Scientist: The target is an Imm6 family immunity protein from Bacillales.

Target sequence: MDQFNNLSVDAKVVYLLSLSESIIPNISQSAGYKIAVESLEEAWKWVKFKNIEAHNLYLYLENMDEQDIMTYTQLEDDCDKEKVWICIGNALAYIIREAYHYEKKAIFLKKLRVLMMRQLKVL

Starting minibinder: MKSLSELQLEFVKNVFEVRIWELIDEGADEETIKTFIKRFLRRPKRWNSPDLDEFIKELKKFL

Modelled complex:
């Protein structure tokens, strides 16, 4: 039985962010800590305000400059700290997937509203 | 209990899947997908893990 799966999307995101906040101090001395902290700050903005582009969240996981969580995970030399990096990375991956889904839903509703306004003008 | 190697594989797969599904949903062409896969494959090789070797081999088939 998995109580996590019964939560709403926003509740799941808040749970994962709260967990990530509780463990991130363990990597405070690691290369890339500032990027990890920034990624959580931006994810908090997304869940609260839905005002962060999903792709900009994705770039914290993997980008062309290799200033990203995947790279800092690979550079981590402590096994326990590497597990912290992976946990945060997986939490962000879930949140980013939900952010992409949210953007697709918003685009659909915007198109439907325009169509409805056109129908009202014809009447 | 999952080993570190298993956790590494799961993480790499999660990051790949988040981006690849979005590219497919956007209707990205073959060249765009191959460019992403080529860039992505550069990363797993830094972990010297047998679990990742098989995943890398599977992805190379799309190039």
């Amino acid at each position: 039985m998995d109580q996590f799966n019964n939560l709403s999307v926003d509740a799941k995101v808040v749970y994962l962010l709260s967990l990530s906040e509780s463990i991130i101090p363990n990597i405070s001395q690691s290369a890339g800590y500032k990027i990890a902290v920034e990624s959580l700050e931006e994810a908090w903005k997304w869940v609260k305000f839905k005002n962060i582009e999903a792709h900009n969240l994705y770039l914290y996981l993997e980008n062309m400059d290799e200033q990203d969580i995947m790279t800092y995970t690979q550079l981590e030399d402590d096994c326990d700290k590497e597990k912290v990096w992976i946990c945060i990375g997986n939490a962000l991956a879930y949140i980013i997937r939900e952010a992409y889904h949210y953007e697709k839903k918003a685009i659909f509703l915007k198109k439907l509203r325009v169509l409805m306004m056109r129908q009202l003008k014809v009447l | 209990m999952k080993s570190l190697s298993e956790l590494q594989l799961e993480f790499v797969k999660n990051v790949f899947e988040v981006r690849i599904w979005e590219l497919i949903d956007e209707g990205a062409d073959e060249e765009t997908i191959k460019t992403f896969i080529k860039r992505f494959l550069r990363r797993p090789k830094r972990w010297n893990s047998p679990d990742l070797d098989e995943f890398i081999k599977e992805l190379k088939k799309f190039l």

All structures and binding effects here are computed predictions, not measurements.

Would changing the binder's glutamine 8 to lysine and tryptophan 47 to phenylalanine help or hurt?

Colleague: Hurt, according to the prediction. In the first helix, Lys8 replaces a hydrogen bond to the target's Glu82 with a salt bridge. In the loop, Phe47 keeps contact with the target's Thr73 and Gln74 and reaches Met70, but lacks tryptophan's ring NH and loses its hydrogen bond to Glu82. Either change could be responsible, and the starting design stays the reference.

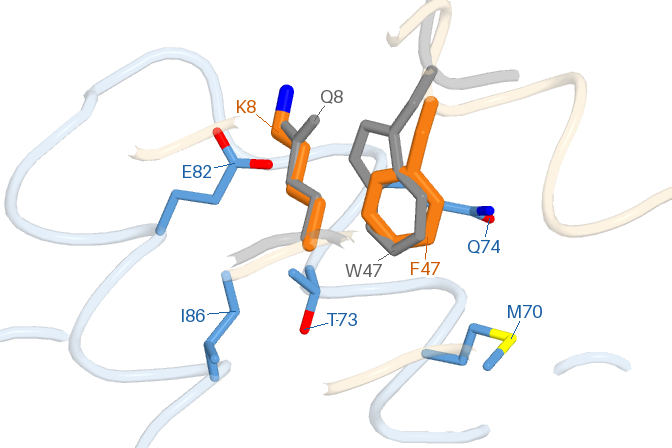
Tryptophan 47 to phenylalanine and glutamine 8 to lysine near target Gln74 and Glu82, with old side chains gray, new ones orange and target residues blue. Dashes in these pictures mark polar contacts in a single prediction; only those that persist from model to model count as bonds in the text.

Scientist: What happens if we go with leucine 7 to tryptophan and arginine 19 to glutamate?

Colleague: Predicted binding is roughly unchanged. Trp7 keeps leucine's contacts with the target's Lys83 and Ile86 and adds Cys87. Further along the first helix, Glu19 stays against the target's Tyr58 and hydrogen-bonds to His55 and Tyr100, while the binder's Val18 loses target Ala93. The reference stands.

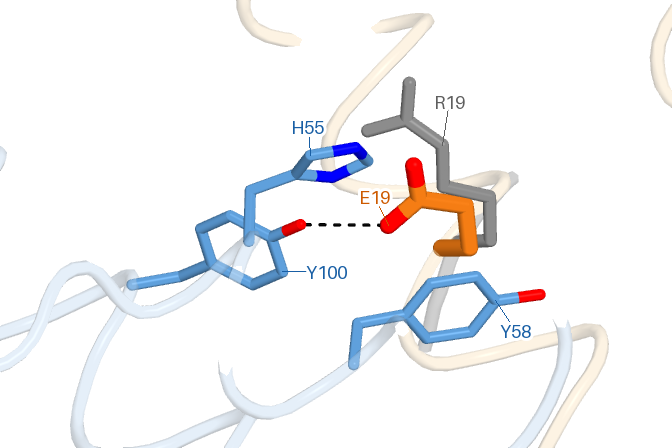
Arginine 19 to glutamate, with target His55, Tyr58 and Tyr100.

Scientist: Can you tell me whether asparagine 14 to threonine with arginine 43 to threonine improves or worsens binding?

Colleague: Neither; it looks neutral in the model. Thr14 loses the hydrogen bond to the target's Asn90. On the second helix, Thr43 retains target Met70 but gives up arginine's polar network, including a salt bridge to Asp68. New backbone hydrogen bonds from the binder's loop to target Gln74 may compensate. Neither change is kept.

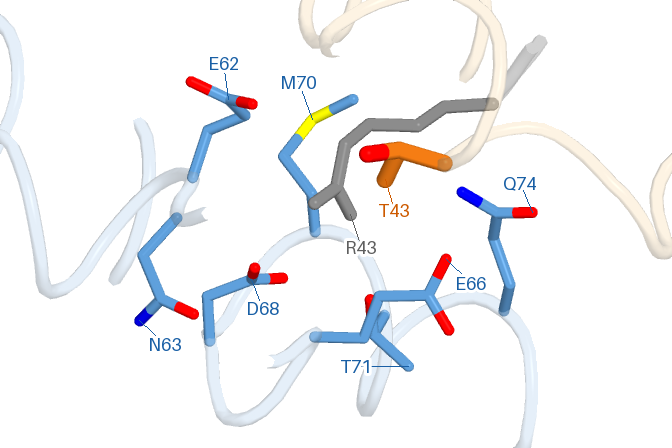
Arginine 43 to threonine, with target Glu62, Asp68, Met70 and Gln74.

Scientist: Does the mutant with glutamate 22 to tryptophan and arginine 39 to isoleucine outperform the reference?

Colleague: No, it is predicted to underperform. Trp22 lies against the target's His55 and Tyr100 but cannot pair with Lys104 as glutamate does. Ile39, on the second helix, loses arginine's salt bridge to target Glu62 and its contact with Met64. Giving up these charge pairs plausibly outweighs the added aromatic surface.

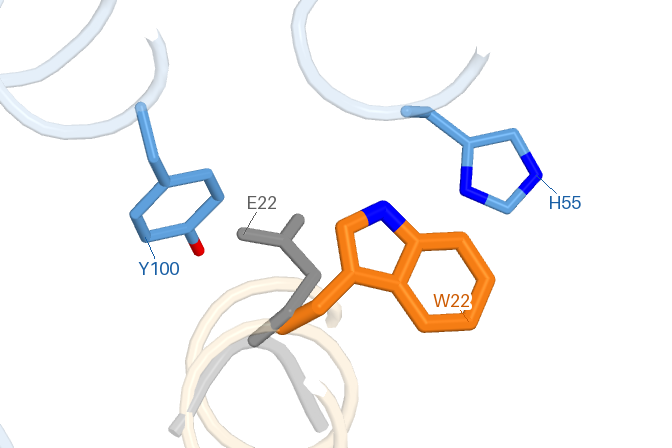
Glutamate 22 to tryptophan near target His55 and Tyr100, with the old binder overlaid on the new pose.

Scientist: What happens when the binder carries leucine 7 to asparagine and arginine 39 to threonine?

Colleague: Binding probably deteriorates sharply. Asn7 loses the target's Lys83 and sets a polar amide beside hydrophobic Ile86. Thr39 only grazes target Met64, with no bridge to Glu62. Both side chains may be too short for their sites, though their effects can't be separated.

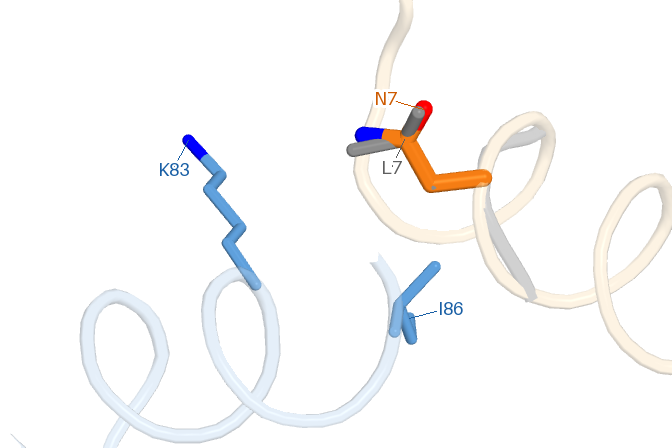
Leucine 7 to asparagine, with target Lys83 and Ile86.

Scientist: Suppose phenylalanine 11 to leucine and valine 18 to isoleucine were introduced. What would happen?

Colleague: Binding would likely improve. Both sit in the first helix. Leu11 keeps the target's Met70, Thr73, Ile86 and Gly89 but releases Asn90, which the binder's Glu10 now touches. Ile18 retains target Tyr58, Ala93, Ile96 and Tyr100 and extends to Arg97. The pair may fit this largely hydrophobic surface more closely, and this mutant becomes the reference.

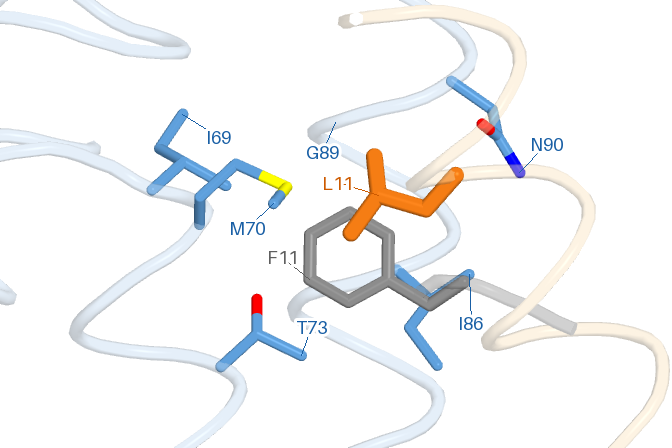
Phenylalanine 11 to leucine, with target Met70, Thr73, Ile86, Gly89 and Asn90.

Scientist: Would isoleucine 18 to serine with phenylalanine 40 to isoleucine help or hurt?

Colleague: Hurt badly, the prediction says. Small, polar Ser18 loses the target's Tyr58, Ile96 and Tyr100. On the second helix, Ile40 merely brushes target Met70, where phenylalanine rests, and the binder's Leu11 loses Met70 too. The likely cost is reduced hydrophobic burial.

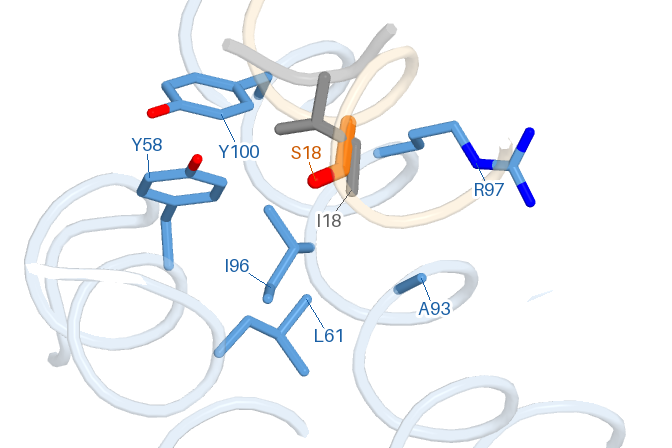
Isoleucine 18 to serine, with target Tyr58, Ala93, Ile96, Arg97 and Tyr100.

Scientist: What if we go with asparagine 14 to glutamine and arginine 46 to serine?

Colleague: Predicted binding gets much weaker. Gln14 keeps the hydrogen bonds that asparagine now makes to the target's Asn90 and Arg97. In the loop, Ser46 hydrogen-bonds to target Gln74 instead of leaning on it. Elsewhere, the binder's Leu11, Arg43 and Trp47 lose links to target Thr73, Met70 and Glu82, respectively. That suggests a subtle shift, but the contacts don't fully explain so large a drop.

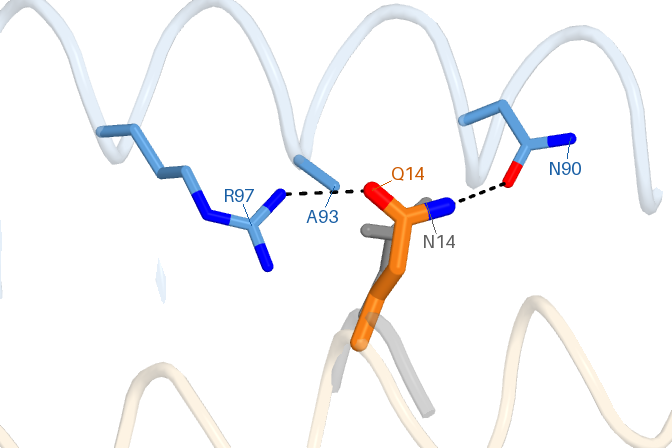
Asparagine 14 to glutamine, with target Asn90, Ala93 and Arg97.

Scientist: Does arginine 19 to asparagine with arginine 43 to tyrosine improve or worsen binding?

Colleague: Worsens it greatly, in the model. Asn19 stays against the target's Tyr58 and adds a hydrogen bond to it. Tyr43 turns the salt bridge with target Asp68 into a hydrogen bond and loses the bond to Asn63's backbone. The binder's Val12, Asn14 and Val15 also shed contacts. Threonine at 43 is tolerated in an earlier mutant, so ring bulk may matter more than lost charge, though Asn19 could contribute.

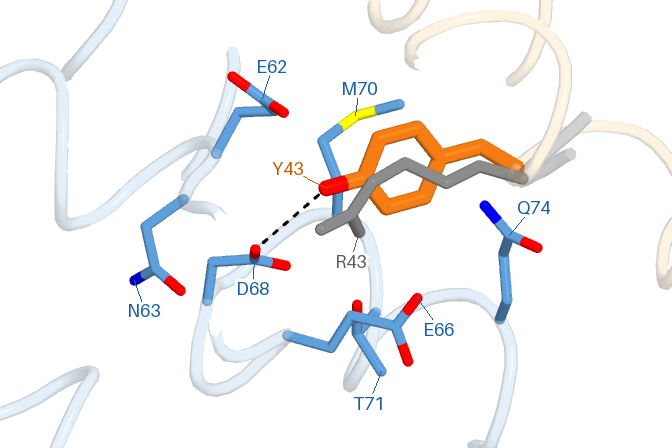
Arginine 43 to tyrosine, with target Glu62, Asn63, Asp68 and Met70.

Scientist: Does the mutant with tryptophan 21 to asparagine and glutamate 22 to histidine outperform the reference?

Colleague: No, they are predicted to perform alike, so the reference stays. Neither side chain at 21, in the first helix, engages the target steadily. His22 keeps target Tyr100 but loses the salt bridge to Lys104, which therefore seems dispensable here.

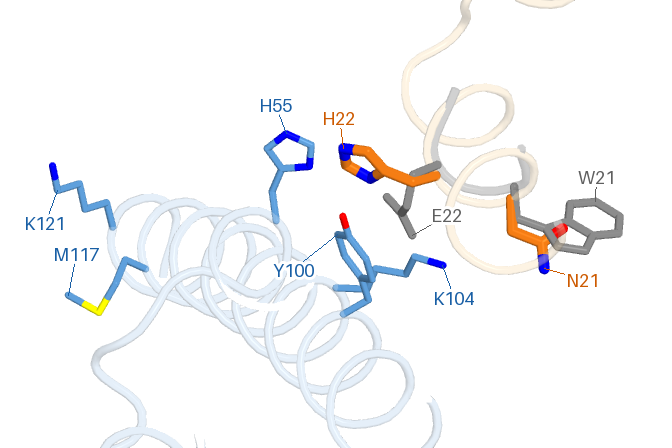
Glutamate 22 to histidine and tryptophan 21 to asparagine, with target His55, Tyr100 and Lys104.

Scientist: What happens when the binder carries arginine 43 to lysine and phenylalanine 62 to leucine?

Colleague: Binding probably stays level. Lys43 loses the target's Asp68, Thr71 and Gln74 but forms a salt bridge with Glu62, still meeting Met70 and Asn63's backbone. The binder's position 62, in its third helix, makes no lasting target contact either way. Neither change carries forward.

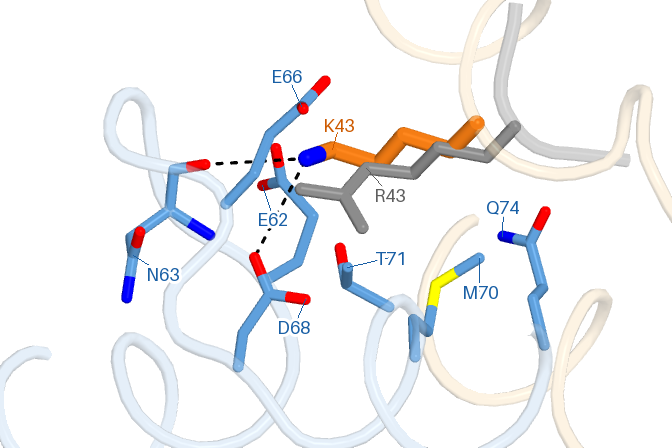
Arginine 43 to lysine, with target Glu62, Asn63, Asp68 and Met70.

Scientist: Suppose arginine 43 to valine and tryptophan 47 to leucine were introduced?

Colleague: Binding would probably weaken. Val43 keeps only the target's Met70 and a backbone hydrogen bond to Gln74. Leu47 still touches Gln74 but loses target Thr73 and Glu82. Shrinking both side chains may leave this patch too thinly covered.

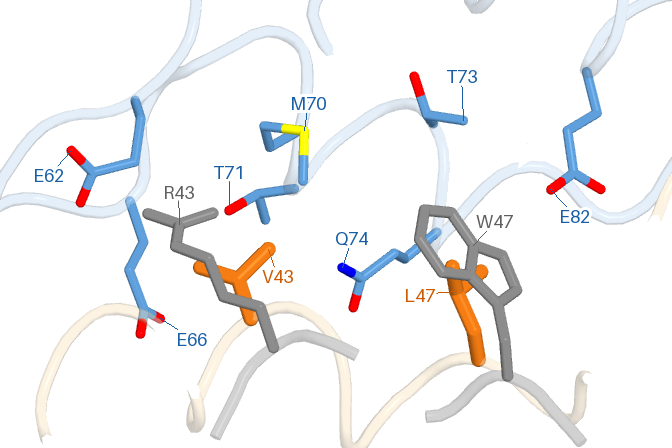
Arginine 43 to valine and tryptophan 47 to leucine, with target Met70, Thr73, Gln74 and Glu82.

Scientist: Would tryptophan 21 to asparagine with arginine 39 to tyrosine help or hurt?

Colleague: Help, by the prediction, and this becomes the reference. Tyr39 gives up arginine's salt bridge, but lies against the target's Glu62 and Met64 and hydrogen-bonds to Glu62 and Asn63's backbone. A ring with a hydroxyl seems to suit this partly polar loop. Asn21 again makes no steady contact, so tyrosine is the likelier cause, though it isn't tested alone.

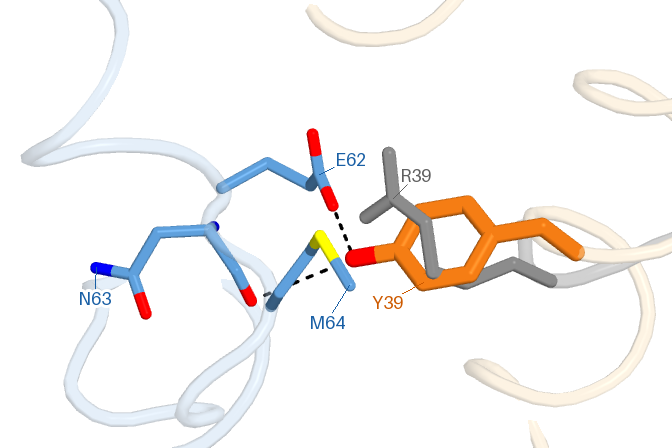
Arginine 39 to tyrosine, with target Glu62, Asn63 and Met64.

Scientist: What happens if we now go with arginine 43 to lysine and tryptophan 47 to phenylalanine?

Colleague: Predicted binding improves, giving a new reference. Lys43 drops arginine's current bridges to the target's Glu66 and Asp68, keeps the one to Glu62 and hydrogen-bonds to Asn63's backbone. Phe47 holds target Thr73 and Gln74 without the Glu82 bond, and the binder's Arg46 gains a backbone hydrogen bond to Gln74. Each change appears earlier without benefit, so context seems to matter. Perhaps lysine complements Tyr39, which leaves Glu62 without its former charged partner at 39.

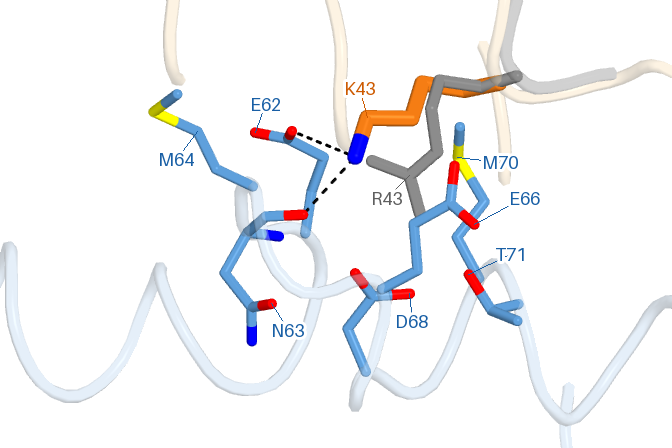
Arginine 43 to lysine, with target Glu62, Asn63, Glu66, Asp68 and Met70.

Scientist: Can you tell me whether valine 15 to isoleucine with phenylalanine 36 to tryptophan improves or worsens binding?

Colleague: Neither; the prediction is neutral. In the first helix, Ile15 meets the same target residues as valine: Tyr58, Leu61, Glu62 and Met70. In the second, Trp36 skims target Tyr58, as phenylalanine does, and also Glu62. The extra bulk appears to add little.

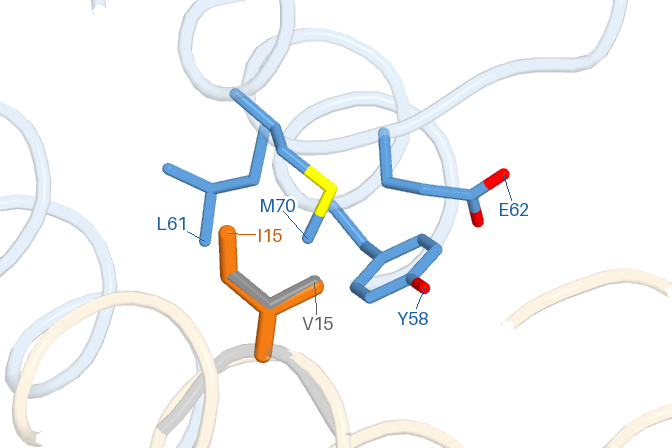
Valine 15 to isoleucine, with target Tyr58, Leu61, Glu62 and Met70.

Scientist: Does the mutant with glutamate 30 to aspartate and phenylalanine 36 to tryptophan outperform the reference?

Colleague: No, their computed binding is similar. Position 30, on the second helix, has no stable target contact with either acid, and Trp36 again only skims the target's Tyr58 and Glu62.

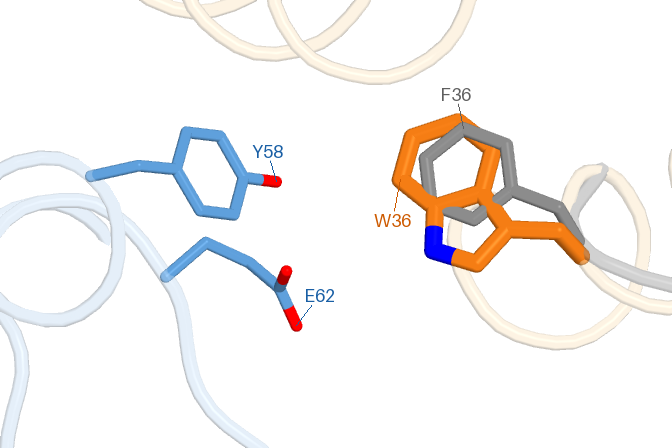
Phenylalanine 36 to tryptophan, with target Tyr58 and Glu62.

Scientist: What happens when the binder carries glutamine 8 to arginine and valine 15 to isoleucine?

Colleague: Binding probably stays level. Arg8 turns the hydrogen bond with the target's Glu82 into a salt bridge, and Ile15 keeps valine's partners. As with Lys8, the charge pair brings no evident gain, perhaps because water competes for it. The reference stays.

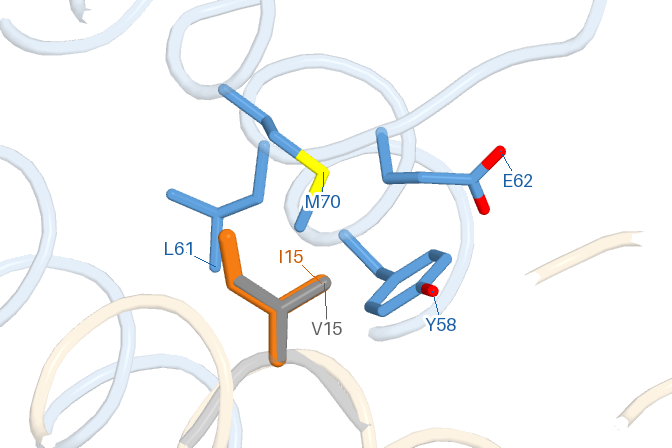
Valine 15 to isoleucine, beside target Tyr58, Leu61, Glu62 and Met70.

Scientist: Which design is best overall?

Colleague: The one carrying Leu11, Ile18, Asn21, Tyr39, Lys43 and Phe47. It has a confidently modelled interface and is predicted to bind far better than the start.

Final sequence: MKSLSELQLELVKNVFEIRINELIDEGADEETIKTFIKYFLRKPKRFNSPDLDEFIKELKKFL

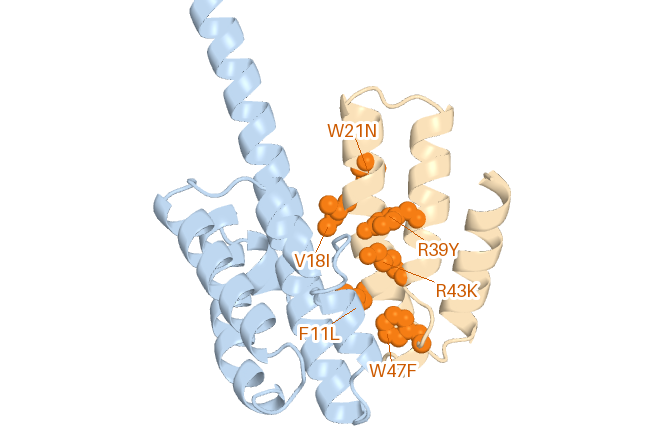
The final complex, with the target pale blue, the binder pale orange and side chains that differ from the start as orange spheres.

Scientist: What does this target want from a binder?

Colleague: The predictions favor a hydrophobic stripe on the binder's first helix. Leu7 and Leu11 cover target Ile86, Val15 meets Tyr58 and Leu61, and Ile18 reaches Ile96 and Tyr100. Alongside it, the binder's Gln8 hydrogen-bonds to target Glu82 and Asn14 to Asn90 and Arg97, while Glu22 and Asp25 pair with Lys104.

Beyond that helix, they favor Tyr39 and Lys43 at the target's Glu62 loop, Phe40 on its Met70, and an aromatic ring at 47 against its Thr73 and Gln74.

Since the changes come in pairs, the cautions are tentative. Avoid small polar residues at binder positions 7 and 18, short side chains at 39, tyrosine at 43, shrinking 40 or shrinking 43 and 47 to valine and leucine, and combining Gln14 with Ser46. Extra bulk at 15 or 36 brings no predicted gain.